Researcher: The target is a DUF427 domain-containing protein from Pseudomonadota: MQPKTDRVIRILPHPARLRVCWRGHVIADTTGALILHEGSYPAVHYIPRADIDMTMLKKTATVTSCPFKGEAVYFSLHSDDATAPDVAWSYEKPFPNVGQISGHLAFDAKVVEFIENNTP

The starting nanobody, numbered sequentially along its chain, is: EVQLVESGGGLVQPGGSLRLSCAASGFTFSRYAMSWVRQAPGKGLEWIGRIDTDGDTEYNPSLQSLVTISRDNSKNTLYLQMNSLRAEDTATYYCARVYGYNYGMDYWGQGTTVTVSS

The two are predicted to dock like this:
Amino acid sequence: MQPKTDRVIRILPHPARLRVCWRGHVIADTTGALILHEGSYPAVHYIPRADIDMTMLKKTATVTSCPFKGEAVYFSLHSDDATAPDVAWSYEKPFPNVGQISGHLAFDAKVVEFIENNTP
Amino acid sequence: EVQLVESGGGLVQPGGSLRLSCAASGFTFSRYAMSWVRQAPGKGLEWIGRIDTDGDTEYNPSLQSLVTISRDNSKNTLYLQMNSLRAEDTATYYCARVYGYNYGMDYWGQGTTVTVSS
Repeated sequence: MQPKTDRVIRILPHPARLRVCWRGHVIADTTGALILHEGSYPAVHYIPRADIDMTMLKKTATVTSCPFKGEAVYFSLHSDDATAPDVAWSYEKPFPNVGQISGHLAFDAKVVEFIENNTP
Repeated sequence: EVQLVESGGGLVQPGGSLRLSCAASGFTFSRYAMSWVRQAPGKGLEWIGRIDTDGDTEYNPSLQSLVTISRDNSKNTLYLQMNSLRAEDTATYYCARVYGYNYGMDYWGQGTTVTVSS
């Protein structure tokens, strides 16, 4: 389903190595991340699934809809002693205008830590 | 159970105004951003706007001069004011609860239909 209005969504390559860390675990380590800019929202990192330790993630029953990107499915992070519910999401069949985020997951920046190679 | 019930739709003449309501229950309304979305017959979803928990709003730029979103947290009610209505505003209007950091919408009302016709 295509949205009727044009919201400006810009998707750019992330310029540096990016790691995603949670409770002392490295969840993802990538040089292929994307940055999605949408309206007034904070920018969101989209990380290739191949660069994510998917053994730490469990898909949940949560689904949301976005008129501009499509339907998102959700994942929780799990360790031996902690769970971060619905902390990650993926647009498995994104609308064509944002097709680049297919095969990528994003993480809630309030829960995980992002570490960039070119950050002190 | 989360419920969202839109009301206030109906037949309105071009140039007219209409206020839609969305009654929320089954969750702590004041803790969630809310959106209005519409769907014209045979068309895709069109985002109208969002209102955050503190009352700040963001609108679809093409609709910004025609609509106002407000909320009354004491009544668990979301509102959409529409002015200067045109035939192209004929649609089913949905309220939806915004979920999580990605601003997707996890619960939707059944919609209320607005028909703009003379």

Modeller: All structures and substitution effects here come from computed predictions of the interface, not from measurement.

Researcher: What happens with alanine in place of Tyr101 and leucine in place of Tyr103, both in the binder's CDR3?

Modeller: The pair is predicted to be beneficial, and this candidate becomes the running best. Ala101 still touches target Asp108 and adds target Trp89, while Leu103 stays against target Tyr41. Binder Glu58 now also rests on Tyr41, and binder Asn102 gains a hydrogen bond to Trp89. Smaller side chains may let the loop settle closer, though neither substitution can be credited alone.

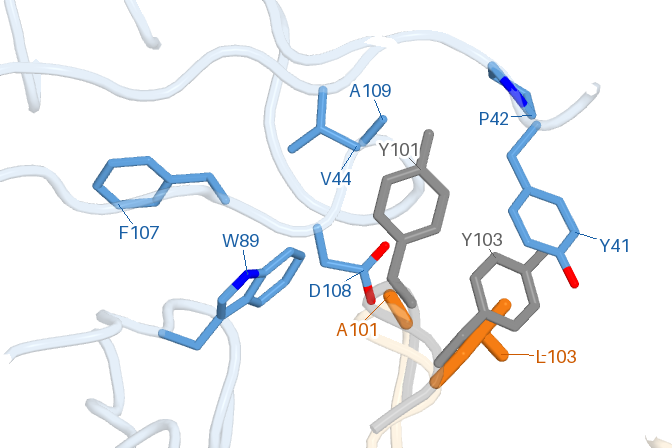
Ala101 and Leu103 near target Tyr41, Trp89 and Asp108, with old side chains gray, new ones orange and target residues blue. The close-ups each come from a single predicted structure, whose polar contacts are dashed; the discussion ignores those that don't recur across predictions.

Researcher: On that background, what about aspartate in place of Glu58 in CDR2, with leucine in place of Tyr99 in CDR3?

Modeller: Predicted affinity is far lower. Asp58 keeps the salt bridge to target Arg7 and a hydrogen bond to target Tyr41, but no longer lies against that ring. Leu99 still meets target Thr64 and Tyr74, yet loses target Thr62 and Asp86, including the hydrogen bond to the latter, which leucine's side chain cannot make.

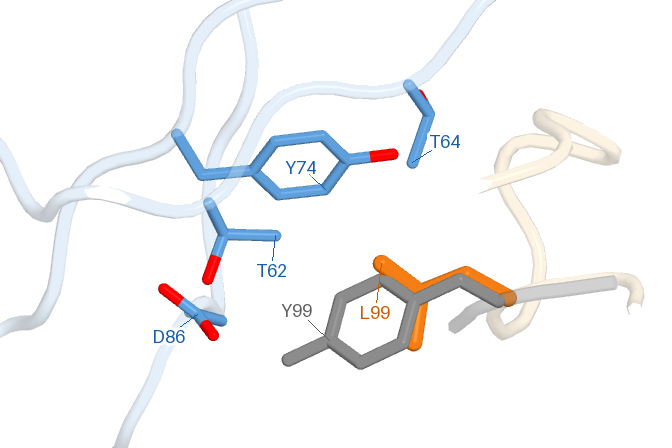
Leucine in place of Tyr99, near target Thr62, Thr64, Tyr74 and Asp86.

Researcher: And glutamate in place of Tyr99, with phenylalanine in place of Asn102, both in CDR3?

Modeller: That is a large predicted loss, with no reliable binding pose. In the running best, Asn102 hydrogen-bonds to target Tyr74, Trp89 and Tyr91. Phenylalanine lacks its polar group, and Glu99 might be repelled by target Asp86.

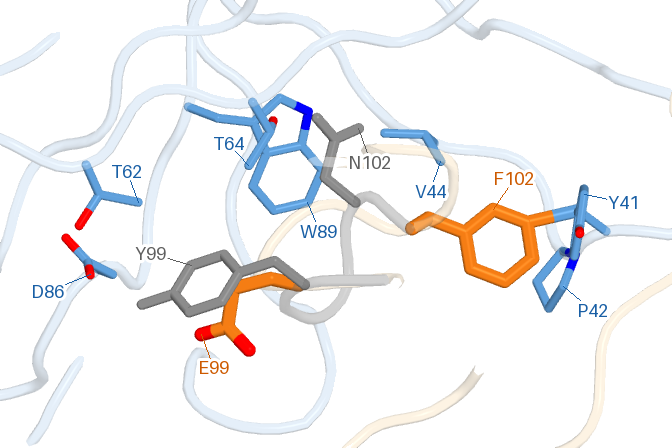
The Glu99 and Phe102 substitutions, with target Tyr41, Thr64, Asp86 and Trp89.

Researcher: How does asparagine in place of Tyr99 fare alone?

Modeller: It underperforms badly in silico, and its placement is uncertain. Asparagine is polar, but probably too short to cover target Thr62, Thr64 and Tyr74 and reach target Asp86 as tyrosine does.

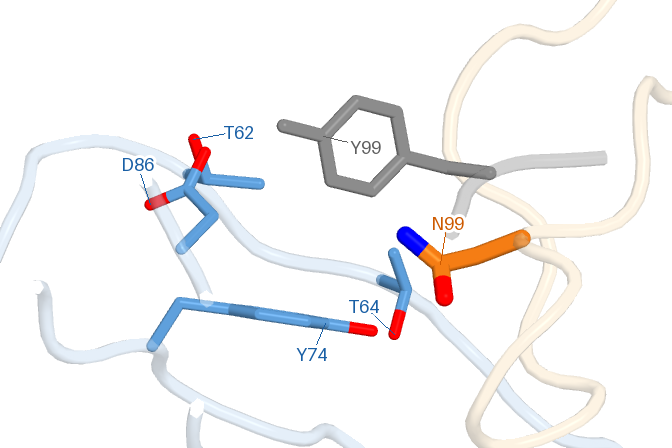
Asparagine in place of Tyr99, with target Thr62, Thr64, Tyr74 and Asp86.

Researcher: What does aspartate in place of Leu103 do?

Modeller: It is predicted to destabilize the complex. Asp103 still touches target Tyr41, but binder Glu58 loses its hydrogen bond and packing there. A carboxylate seems a poorer neighbor for that aromatic ring than leucine.

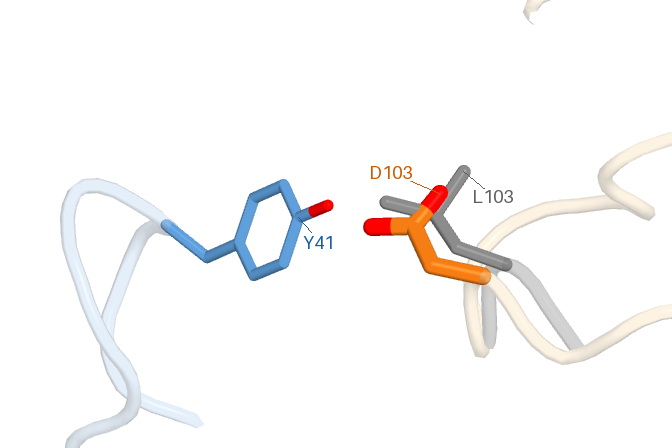
Aspartate in place of Leu103, beside target Tyr41.

Researcher: What about tyrosine in place of Glu58, plus glutamate in place of Ala101?

Modeller: Together they are predicted to be deleterious. Tyr58 makes no lasting contact, giving up target Arg7 and Tyr41. Glu101 gains a salt bridge to target Lys110, but leaves target Trp89 and sits against the acidic target Asp108. Either substitution could be responsible.

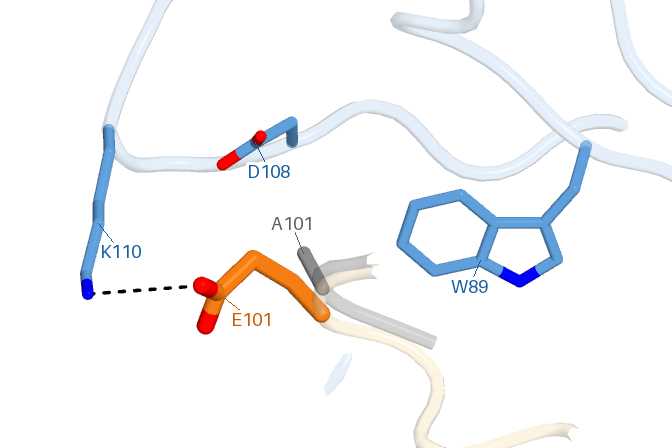
Glutamate in place of Ala101, near target Trp89, Asp108 and Lys110.

Researcher: And isoleucine in place of Arg50 in CDR2, with asparagine in place of Asp106 in CDR3?

Modeller: Predicted affinity falls sharply, and no dependable pose emerges. Arg50 lies against target Tyr41 and forms a hydrogen bond that isoleucine cannot supply. Asp106 only grazes target Val63 and Thr64, but its replacement may contribute too.

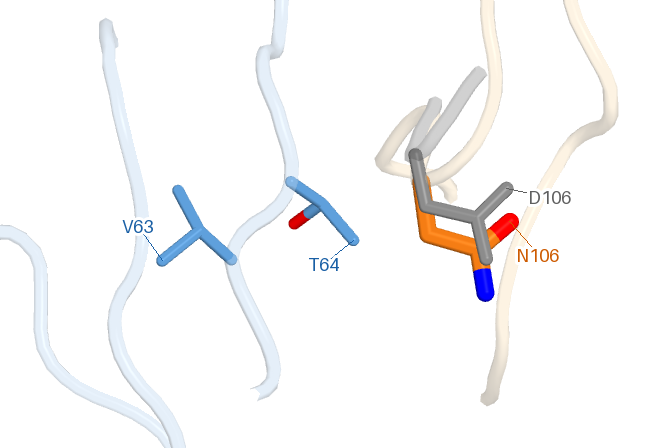
Asparagine in place of Asp106, with target Val63 and Thr64.

Researcher: What comes of glycine in place of Met105 in CDR3?

Modeller: This candidate underperforms in silico. Met105 rests on target Pro67 and shares a backbone hydrogen bond with target Ser65. With glycine the binder sits differently, only brushing target Ser65, Cys66 and Pro67. Lost bulk and added flexibility may both loosen the loop.

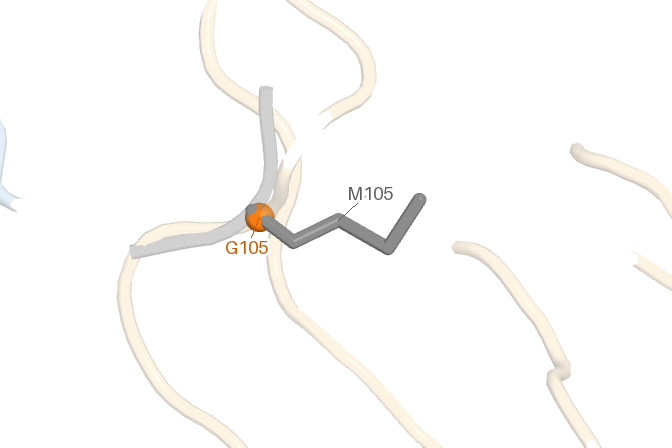
Glycine in place of Met105, with the old binder laid onto the new pose.

Researcher: How about valine in place of Glu58?

Modeller: It is predicted to be neutral, so the running best stands. Val58 loses the salt bridge to target Arg7 and scarcely reaches target Tyr41. Glutamate's polar contacts apparently add little, perhaps because burying its charge offsets them.

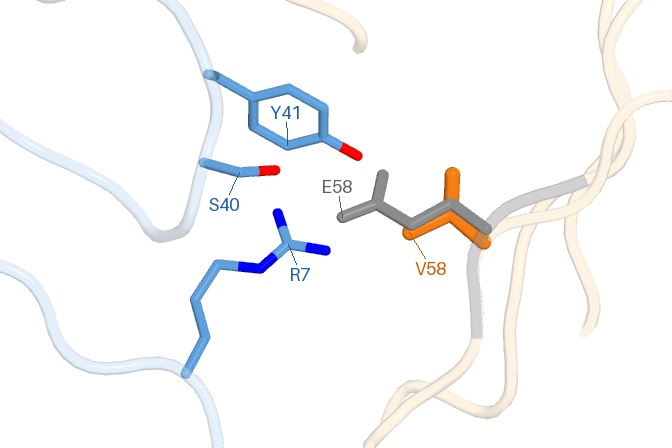
Valine in place of Glu58, near target Arg7, Ser40 and Tyr41.

Researcher: And lysine in place of Ala101, with leucine in place of Asn102?

Modeller: The combination is predicted to be strongly deleterious, and the binder cannot be placed with confidence. Leucine cannot reproduce asparagine's side-chain hydrogen bonds, and lysine may fit poorly beside target Trp89. Their effects cannot be separated.

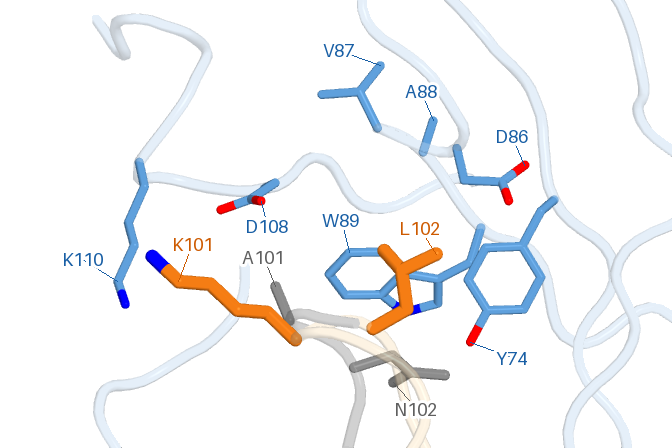
The Lys101 and Leu102 variant laid onto the earlier pose, with target Tyr74, Trp89, Asp108 and Lys110.

Researcher: What about histidine in place of Gly104 in CDR3, with asparagine in place of Asp106?

Modeller: The predicted loss is large, and the pose is unresolved. Gly104 only skims target Thr64 and Ser65, and Asp106 is similarly peripheral, so contacts explain little. Histidine may lack room, or either substitution may reshape the loop.

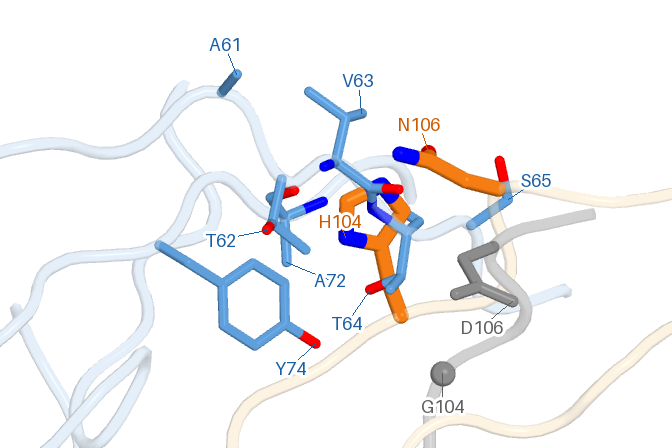
The His104 and Asn106 variant laid onto the earlier pose, with target Val63, Thr64 and Ser65.

Researcher: How does methionine in place of Glu58 compare?

Modeller: Predicted affinity is about the same, and Glu58 stays. Methionine leans on target Tyr41 without the hydrogen bond or the bridge to target Arg7, again suggesting that both are dispensable.

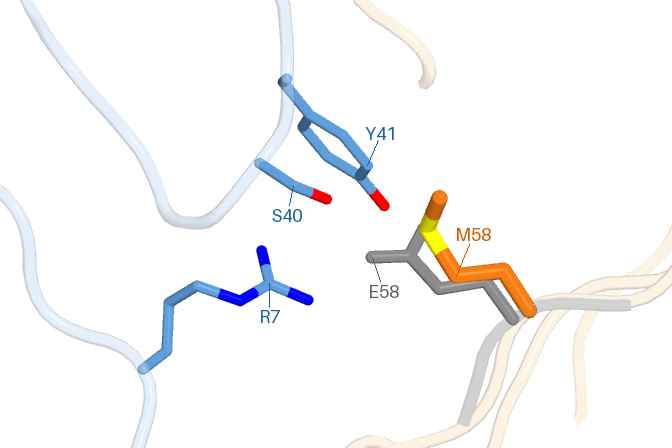
Methionine in place of Glu58, near target Arg7, Ser40 and Tyr41.

Researcher: And leucine in place of Met105?

Modeller: That is predicted to stabilize the complex and joins the running best. Leucine keeps the backbone hydrogen bond to target Ser65 and the contact with target Pro67, so the contacts alone do not explain the gain. Its less flexible side chain may fit the proline more snugly.

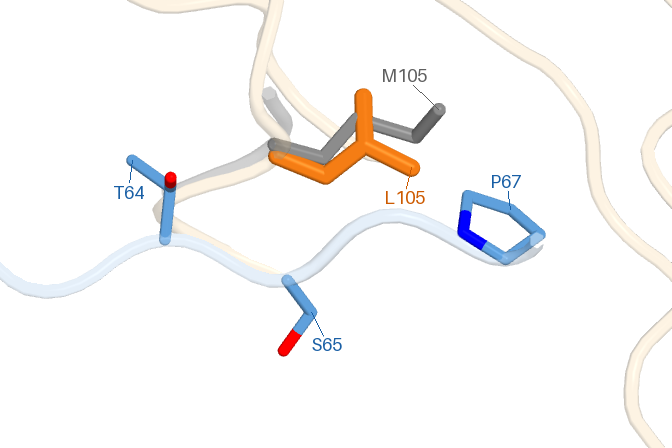
Leucine in place of Met105, near target Thr64, Ser65 and Pro67.

Researcher: What does valine in place of Leu105 do?

Modeller: It underperforms by a wide margin in silico. The backbone hydrogen bond survives, but contact with target Pro67 goes, and the binder's framework Trp108 leaves target Ser65. New packing of binder Asn102 against target Tyr91 does not compensate. Valine is probably too short here.

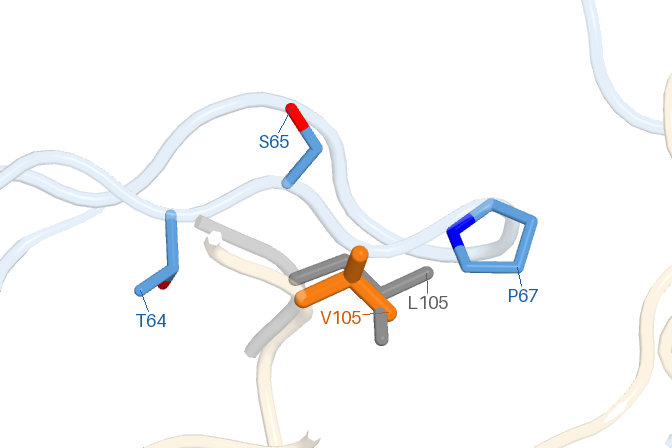
Valine in place of Leu105, near target Thr64, Ser65 and Pro67.

Researcher: What about glycine in place of Leu103?

Modeller: Predicted affinity is lower. Glycine has no side chain to lay against target Tyr41, and binder Arg50 loses its hydrogen bond to that residue. Together with the aspartate result, this suggests that position 103 needs some nonpolar bulk.

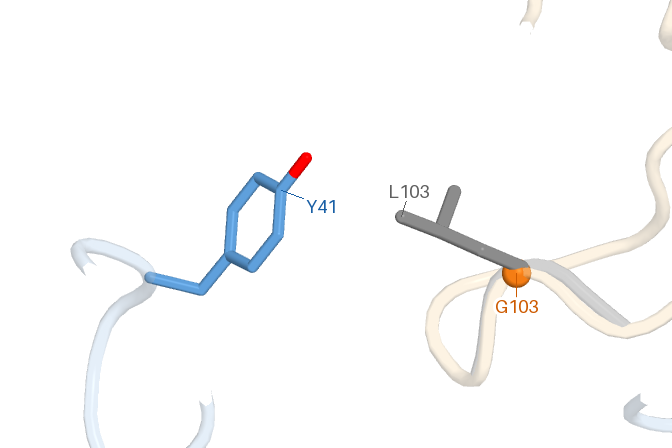
Glycine in place of Leu103, with target Tyr41.

Researcher: How does aspartate in place of Asn102 fare?

Modeller: It brings a predicted gain and is carried into the running best. Asp102 forms a salt bridge with target Lys69, lies against target Trp89 and Tyr91, and keeps the hydrogen bond to Tyr91. Its hydrogen bonds to target Tyr74 and Trp89 go, binder Tyr99 leaves Tyr74, and target Glu38 puts a like charge nearby. The new charge pair plausibly outweighs those costs.

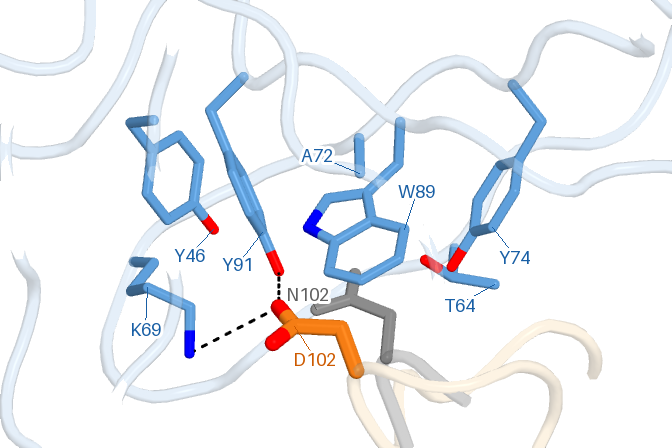
Aspartate in place of Asn102, near target Lys69, Tyr74, Trp89 and Tyr91.

Researcher: And lysine in place of Leu105, with glutamate in place of Asp106?

Modeller: They are predicted to destabilize the complex severely, leaving no trustworthy pose. Lysine would bring charge to the nonpolar contact with target Pro67, and the longer glutamate might disturb the loop near target Val63 and Thr64. Neither can be blamed alone.

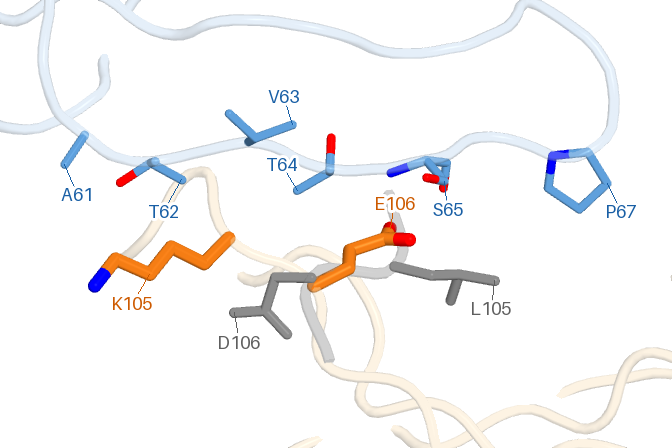
The Lys105 and Glu106 variant laid onto the earlier pose, with target Val63, Thr64, Ser65 and Pro67.

Researcher: Which candidate ranks highest overall?

Modeller: The one carrying Ala101, Asp102, Leu103 and Leu105 has a confidently modelled interface and far outperforms the start in silico: EVQLVESGGGLVQPGGSLRLSCAASGFTFSRYAMSWVRQAPGKGLEWIGRIDTDGDTEYNPSLQSLVTISRDNSKNTLYLQMNSLRAEDTATYYCARVYGADLGLDYWGQGTTVTVSS

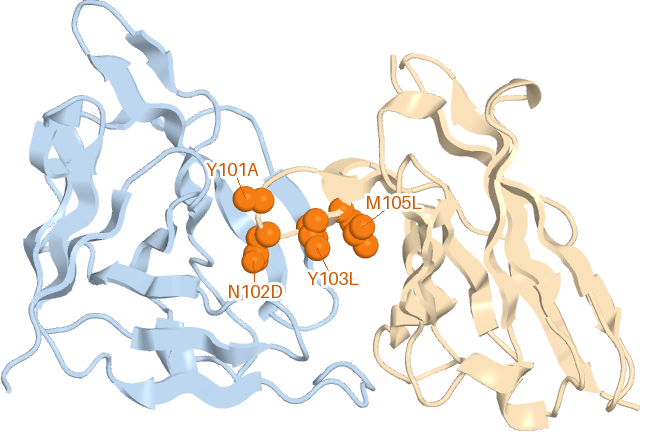
The final complex, with the target pale blue, the binder pale orange and side chains that differ from the start as orange spheres.

Researcher: What does this target want from a binder?

Modeller: The predictions favor an interface led by CDR3. They prefer tyrosine at binder position 99, spanning target Thr62, Thr64 and Asp86, and aspartate at 102, paired with target Lys69. Leucine suits both 103, against target Tyr41, and 105, against target Pro67 with a backbone bond to target Ser65. Alanine fits at 101, although no candidate isolates its effect. Outside that loop, binder Arg50 hydrogen-bonds to target Tyr41, and framework Trp47 covers target Arg7, Pro67 and Phe68, while binder position 58 accepts glutamate, valine or methionine.

The predictions argue against shortening Tyr99, against aspartate or glycine at 103, and against glycine or valine at 105. Hydrophobic residues at 102, long charged ones at 101 or 105, and substitutions of binder Arg50, Gly104 or Asp106 also look risky, though that evidence comes only from paired substitutions.